The starting design is an 86-residue minibinder that rests two helices against its target, the methylmalonic aciduria and homocystinuria type D protein from Trichocoleus.

Target sequence: MRMQYSVHSPTQFIQTYADQLLPDWSQPILSILVVLQQCSSLMLSRTLATETQKRQGREQFLQFGHQVALELESLGYLADLFDPATGWPLRSPPGRLHLDDVAVVRAALQYPTMAQGDCTLVIHPDWESAVYPSVLVSSAPLSLLETIAAQVSDRYLLDLHH

Starting binder: SDSDDDPDNPNSKLGRIYRFIMNFLAPVYEFLLGEEDEEEAEEIFELNFDAFVGNYVGDELSPENIEKLKRKARDLLRALRRKRRQ

Modelled complex:
Amino acid sequence: MRMQYSVHSPTQFIQTYADQLLPDWSQPILSILVVLQQCSSLMLSRTLATETQKRQGREQFLQFGHQVALELESLGYLADLFDPATGWPLRSPPGRLHLDDVAVVRAALQYPTMAQGDCTLVIHPDWESAVYPSVLVSSAPLSLLETIAAQVSDRYLLDLHH
Amino acid sequence: SDSDDDPDNPNSKLGRIYRFIMNFLAPVYEFLLGEEDEEEAEEIFELNFDAFVGNYVGDELSPENIEKLKRKARDLLRALRRKRRQ
């Protein structure tokens, strides 16, 4: 699956509710990594094809995001992935509030959203609704998160070819 | 009219919004079925419900209609938790 990522300051929601999202963190959230993956089908309905795309997107995000988190932790920062399937954190104890990846994308990238059936979809400028969003947060500065994400992304692509 | 303000009518405005809320809260409900502390479960429910309202509903619903949706969702959570404990 094709992957885009971008690094941002935490959204107002994440800043406001950091203690409810990640109660055990000893450092503030200073940056977020938004990961968008292109799917081969529009996410307009729940089918075997769209559910398979979600599982593949989740697995790819977990591989990429855990490696980014490990590298940031090796530099003395905190990082965590929010499970795109549940909105709960994967590397530290959950708090009282789960995270909505669609709301983060709307706030951080200003991409529109639409209601379709019983869910809300991100509308990507190039991919329309054929997009799987996911979020990592960190206590690292934005420039460091950008650097680490780029380095991991380059190694991840090389590893896929081996 | 009043048909749009009935959360029990799946074709009404409130009924459609209720279904969006349930999709959003499904992972929260799954977490809360295992939470033994009733007061903590209610607080977690309230926090996540209010987050949905803030992110997606905003000014589209009156406070009265928001409370109708919250009562319906809370009653469902309480019923599911009672059923799990049997």

On the binder's first helix, Arg19, Phe20 and Asn23 gather around target Asp118, while Phe24, Pro27, Val28 and Phe31 cover loop residues of the target, including Trp88 and His98. On the second helix, Glu40 and Glu43 form salt bridges with target Arg96, Asn48 meets the neighbouring backbone, and Tyr56 lies by target Asp100.

All structures and outcomes here come from computation, and none from a laboratory measurement. Each step mutates the baseline, meaning the best design so far, and is compared with it.

Does tyrosine in place of Asn48 compromise predicted binding relative to the starting design?

Result: Yes, severely, so asparagine stays. Binder Asn48 hydrogen-bonds to the backbone of target Arg96 and His98 and rests against Leu97. With tyrosine, the binder cannot be placed reliably on the target. The ring is probably too large to stand in for a short amide so close to the backbone.

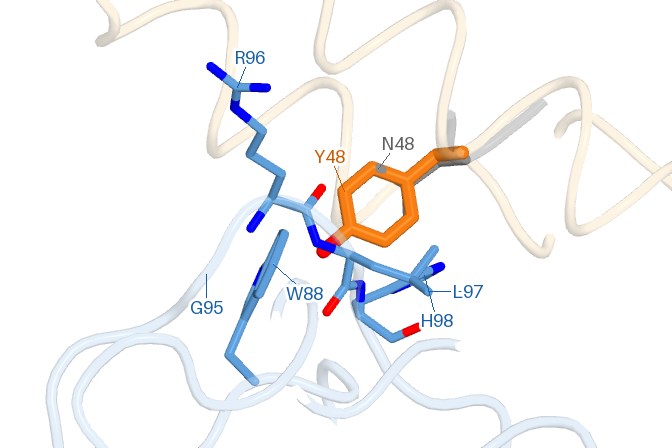
Tyrosine (orange) in place of Asn48 (gray), laid onto the earlier pose, with target Trp88, Arg96, Leu97 and His98 in blue. Only one of the repeated predictions is pictured each time, with dashes for its possible hydrogen bonds; a bond that most other predictions lack is treated as absent in the text.

Is tryptophan in place of Tyr56 expected to strengthen, weaken or preserve binding?

Result: It strengthens it greatly, by this estimate, and joins the baseline. Like tyrosine, tryptophan hydrogen-bonds to target Asp100 and lies against Arg106 and Thr120. It trades a hydrogen bond to the backbone of target Ala103 for close packing there, and also reaches Val102 and Thr113. The larger ring seems to fill this patch more completely.

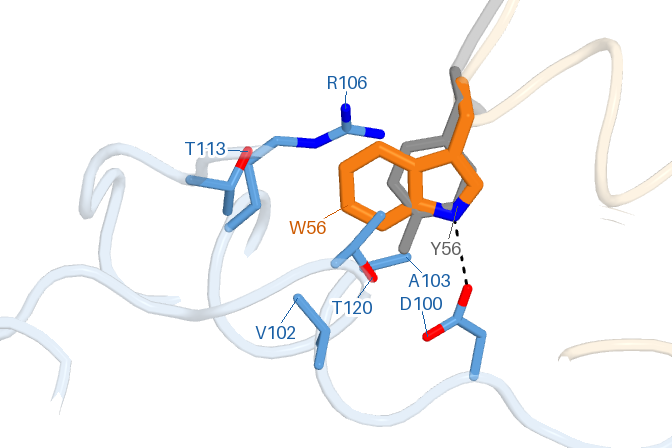
Tryptophan in place of Tyr56, among target Asp100, Val102, Ala103, Arg106, Thr113 and Thr120.

Does the variant with valine in place of Ala51 retain less predicted affinity than the baseline?

Result: No, it holds more, and valine is carried forward. On the second helix, alanine touches only target Phe13, whereas valine also reaches Leu97. A few contacts shift elsewhere, but the likely benefit is the extra nonpolar bulk between these hydrophobic side chains.

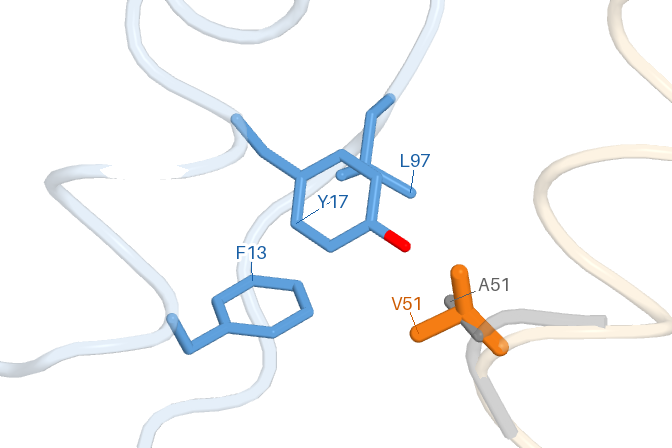
Valine in place of Ala51, beside target Phe13, Tyr17 and Leu97.

With Trp56 and Val51 now in the binder, which way does tyrosine in place of Asn48 shift predicted affinity?

Result: Sharply downward, and the baseline stands. Again the modelled complex has no dependable arrangement. The gains along the second helix apparently cannot make up for disturbing the hydrogen bonds to the target's loop.

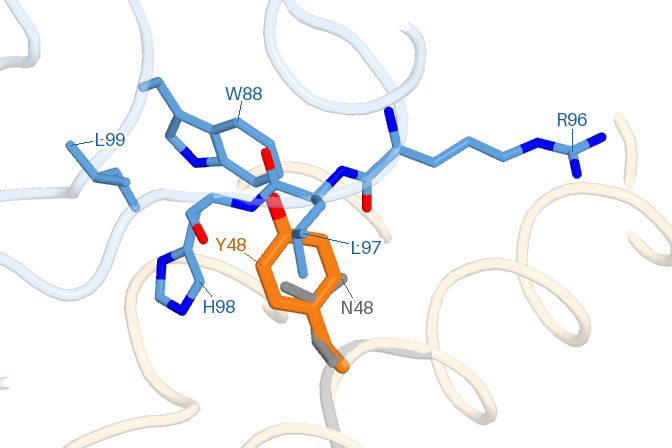
Tyrosine in place of Asn48, overlaid on the earlier pose near target Trp88, Arg96, Leu97, His98 and Leu99.

Does lysine in place of Trp56 compromise modelled binding?

Result: Yes, by a wide margin, and it is set aside. Lysine forms a salt bridge with target Asp100, but brings its positive charge close to target Arg106 and gives up the ring's broad contact. The new charge pair seems a poor exchange for that repulsion and lost packing.

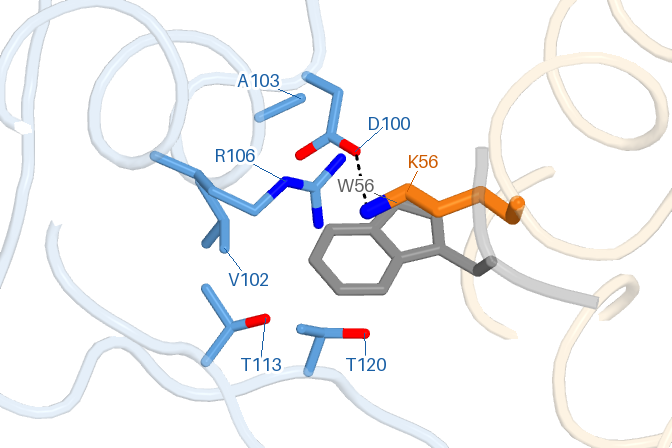
Lysine in place of Trp56, with target Asp100, Val102, Arg106 and Thr120.

What is the best estimate for leucine in place of Pro27 together with glycine in place of Glu43: stronger, weaker or preserved binding?

Result: Much weaker, by this prediction, so neither is kept. Binder Pro27 touches target Thr86 and His98, with a backbone hydrogen bond to Trp88, and leucine keeps only the His98 contact. Glycine removes the salt bridge to target Arg96 and may also loosen the second helix. Either mutation, or both, could be responsible.

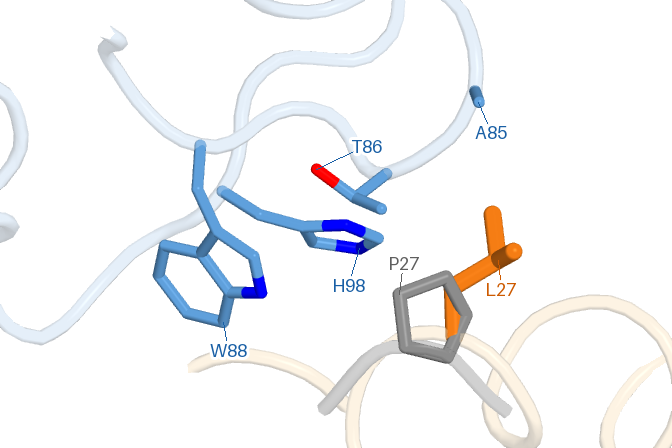
Leucine in place of Pro27, near target Ala85, Thr86, Trp88 and His98.

Does a variant with valine in place of Pro27 and phenylalanine in place of Trp56 retain less predicted affinity?

Result: Yes, far less, and both are discarded. No trustworthy placement emerges, so there are no new contacts to read. Phenylalanine cannot donate tryptophan's hydrogen bond to target Asp100, and valine may fit poorly beside target Thr86, but this step cannot separate their effects.

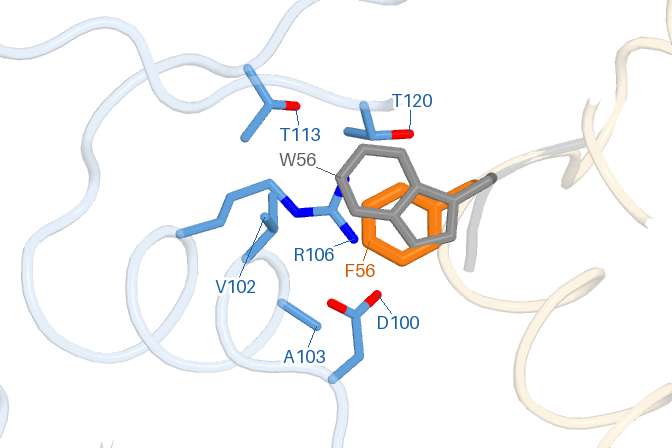
Phenylalanine in place of Trp56, with target Asp100, Ala103, Arg106 and Thr113.

In which direction do leucine in place of Asn55 and glutamine in place of Trp56 move computed affinity?

Result: Steeply downward, leaving the baseline as it is. Binder Asn55 only grazes the target, and leucine finds a contact with target Phe13. Glutamine, however, merely brushes the patch that tryptophan covers, and binder Phe20 loses touch with target Ala115 and Thr120. The missing ring is a plausible cause, though leucine's own effect is unknown.

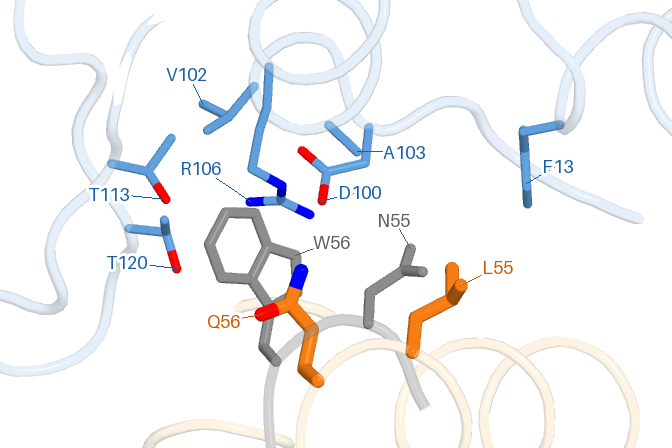
Leucine in place of Asn55 and glutamine in place of Trp56, with target Phe13, Asp100, Arg106 and Thr120.

Is valine in place of Asn48 predicted to compromise binding?

Result: Yes, badly, so it is not adopted. The binder's position on the target becomes uncertain. Valine is close to asparagine in size, but its side chain cannot hydrogen-bond to the backbone of target Arg96 and His98. This suggests that the site needs the amide's polarity, and that compactness is not enough.

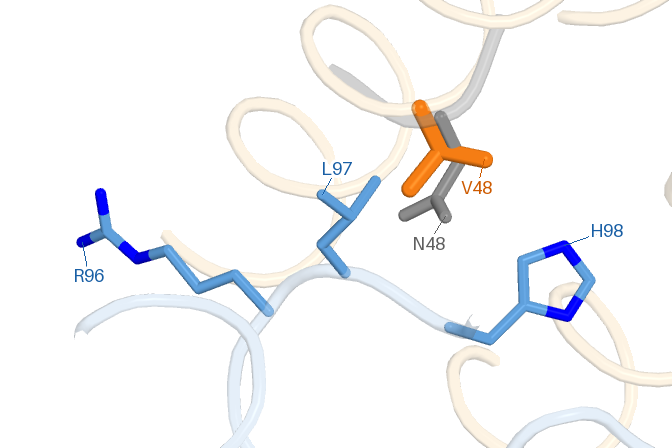
Valine in place of Asn48, set onto the earlier pose beside target Arg96, Leu97 and His98.

Should phenylalanine in place of Trp56, on its own, be expected to strengthen, weaken or preserve binding?

Result: It weakens it greatly, by this estimate, and tryptophan remains. Phenylalanine still lies against target Asp100, Ala103, Arg106 and Thr120, but it misses Val102 and Thr113 and offers Asp100 no hydrogen bond. An aromatic ring alone appears insufficient.

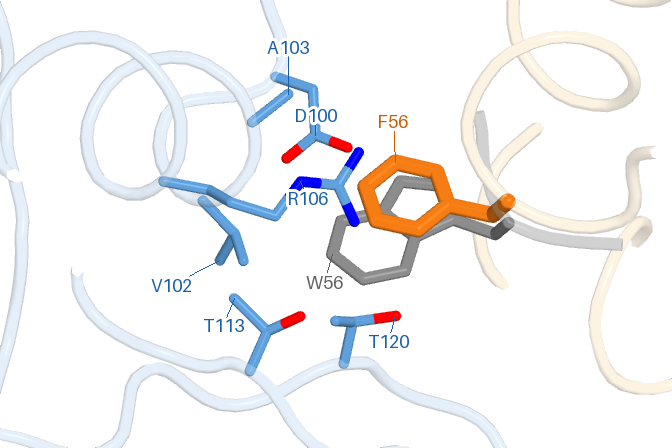
Phenylalanine in place of Trp56, among target Asp100, Val102, Ala103, Arg106, Thr113 and Thr120.

Does the variant with only glutamine in place of Trp56 retain less modelled affinity?

Result: Yes, much less, and it is dropped. Glutamine keeps a hydrogen bond to target Asp100 but loses the surrounding packing. Since tyrosine and lysine also engage that aspartate and still trail tryptophan, much of the advantage probably lies in the breadth of the indole ring.

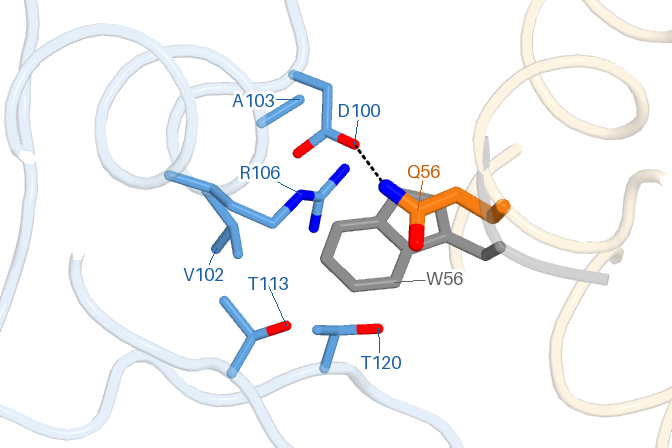
Glutamine in place of Trp56, with target Asp100, Val102, Arg106 and Thr113.

Which way does phenylalanine in place of Asn48 shift expected affinity?

Result: Far downward, so asparagine is retained. As with tyrosine and valine, no convincing complex is predicted. All three lack the amide that bonds to the target's backbone, which is the simplest explanation for their shared outcome.

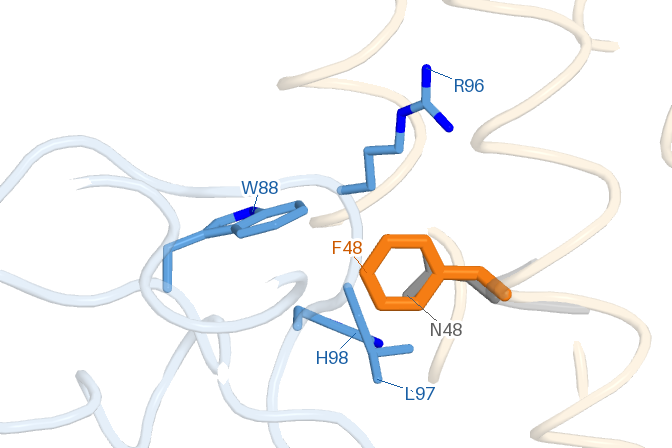
Phenylalanine in place of Asn48, superimposed on the earlier pose with target Trp88, Arg96, Leu97 and His98.

Does asparagine in place of Arg19 compromise predicted binding?

Result: No, it roughly matches the baseline, which keeps arginine. From the first helix, arginine forms a salt bridge with target Asp118, which the shorter asparagine scarcely reaches. That bridge seems to add little, as often happens when water competes for charged groups.

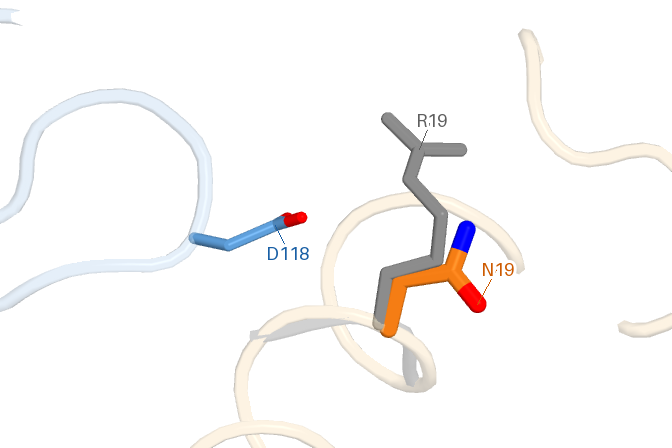
Asparagine in place of Arg19, opposite target Asp118.

Are arginine in place of Phe31 and methionine in place of Gly54 together predicted to strengthen, weaken or preserve binding?

Result: They strengthen it, by this estimate, and both enter the baseline. Arginine keeps phenylalanine's contacts with target Trp88 and Pro94 and adds a hydrogen bond to the backbone of Gly95. On the second helix, where glycine makes no lasting contact, methionine settles against target Phe13 and Tyr17, aromatic partners that suit its flexible, nonpolar chain. Either mutation could help, and neither is tested alone.

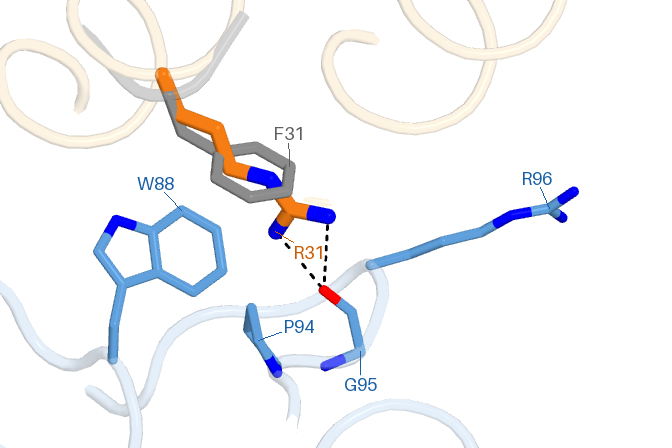
Arginine in place of Phe31, alongside target Trp88, Pro94, Gly95 and Arg96.

Does the variant with lysine in place of Asn23 retain less computed affinity?

Result: No, it retains about the same, and the baseline is unchanged. Lysine gives up asparagine's hydrogen bond to the backbone of target Asp118 and approaches the like charge of target Arg46. It still touches Asp118 and now reaches target Cys119, so gains and losses may cancel.

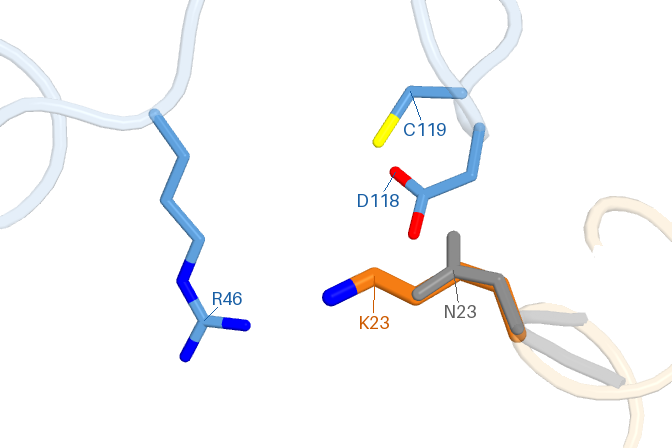
Lysine in place of Asn23, near target Arg46, Asp118 and Cys119.

In which direction does asparagine in place of Val28 move predicted affinity?

Result: Strongly downward, so valine stays. On the first helix, valine nestles against the rings of target Trp88 and His98. Asparagine exchanges that packing for a hydrogen bond to His98, which probably fails to repay the cost of drawing a polar group out of water.

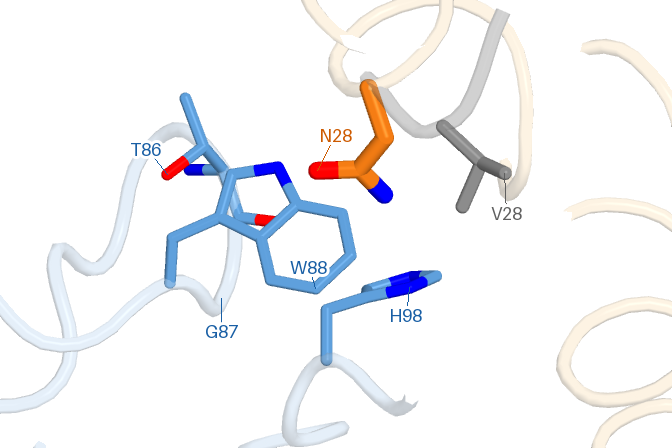
Asparagine in place of Val28, with target Thr86, Gly87, Trp88 and His98.

Is tyrosine in place of Phe20 expected to strengthen, weaken or preserve binding?

Result: It roughly preserves it, by this estimate, and phenylalanine is kept. Tyrosine stays against target Asp118 and Cys119 but loses Ala115 and Thr120. The contacts do not explain why that loss costs so little.

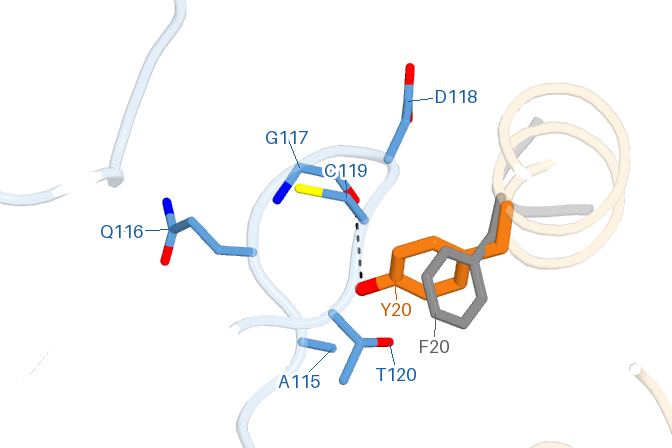
Tyrosine in place of Phe20, beside target Ala115, Asp118, Cys119 and Thr120.

The best design overall has arginine in place of Phe31, valine in place of Ala51, methionine in place of Gly54 and tryptophan in place of Tyr56. Its interface is modelled with confidence, and it is predicted to bind far better than the starting design.

Final binder: SDSDDDPDNPNSKLGRIYRFIMNFLAPVYERLLGEEDEEEAEEIFELNFDVFVMNWVGDELSPENIEKLKRKARDLLRALRRKRRQ

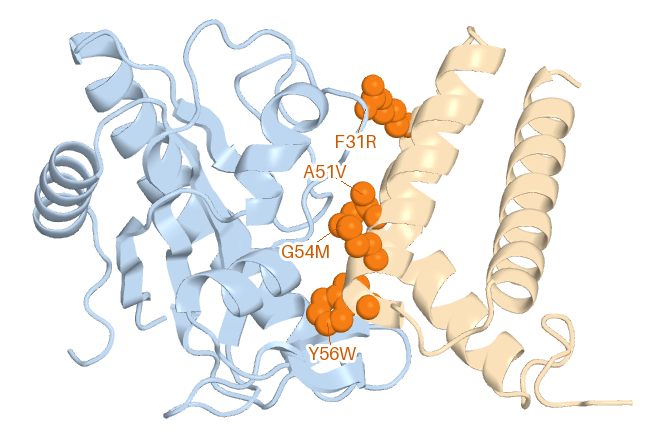
The whole final complex, with the target pale blue, the binder pale orange and the side chains that differ from the start as orange spheres.

What does this target want from a binder?

The predictions favor two anchors on the second helix: asparagine at position 48, bonding to the target's loop backbone, and tryptophan at 56, combining broad packing with a hydrogen bond to target Asp100. They also favor nonpolar contact, with binder Val28 against target Trp88 and His98, and binder Val51 against target Phe13 and Leu97. In the binder, Arg31 and Met54 are supported as a pair, as is keeping Pro27 and Glu43, while positions 19, 20 and 23 each tolerate the one replacement tried.

By the same predictions, the things to avoid are aromatic or nonpolar substitutes at binder position 48, smaller rings or flexible polar chains at 56, and trading the packing at 28 for a polar contact.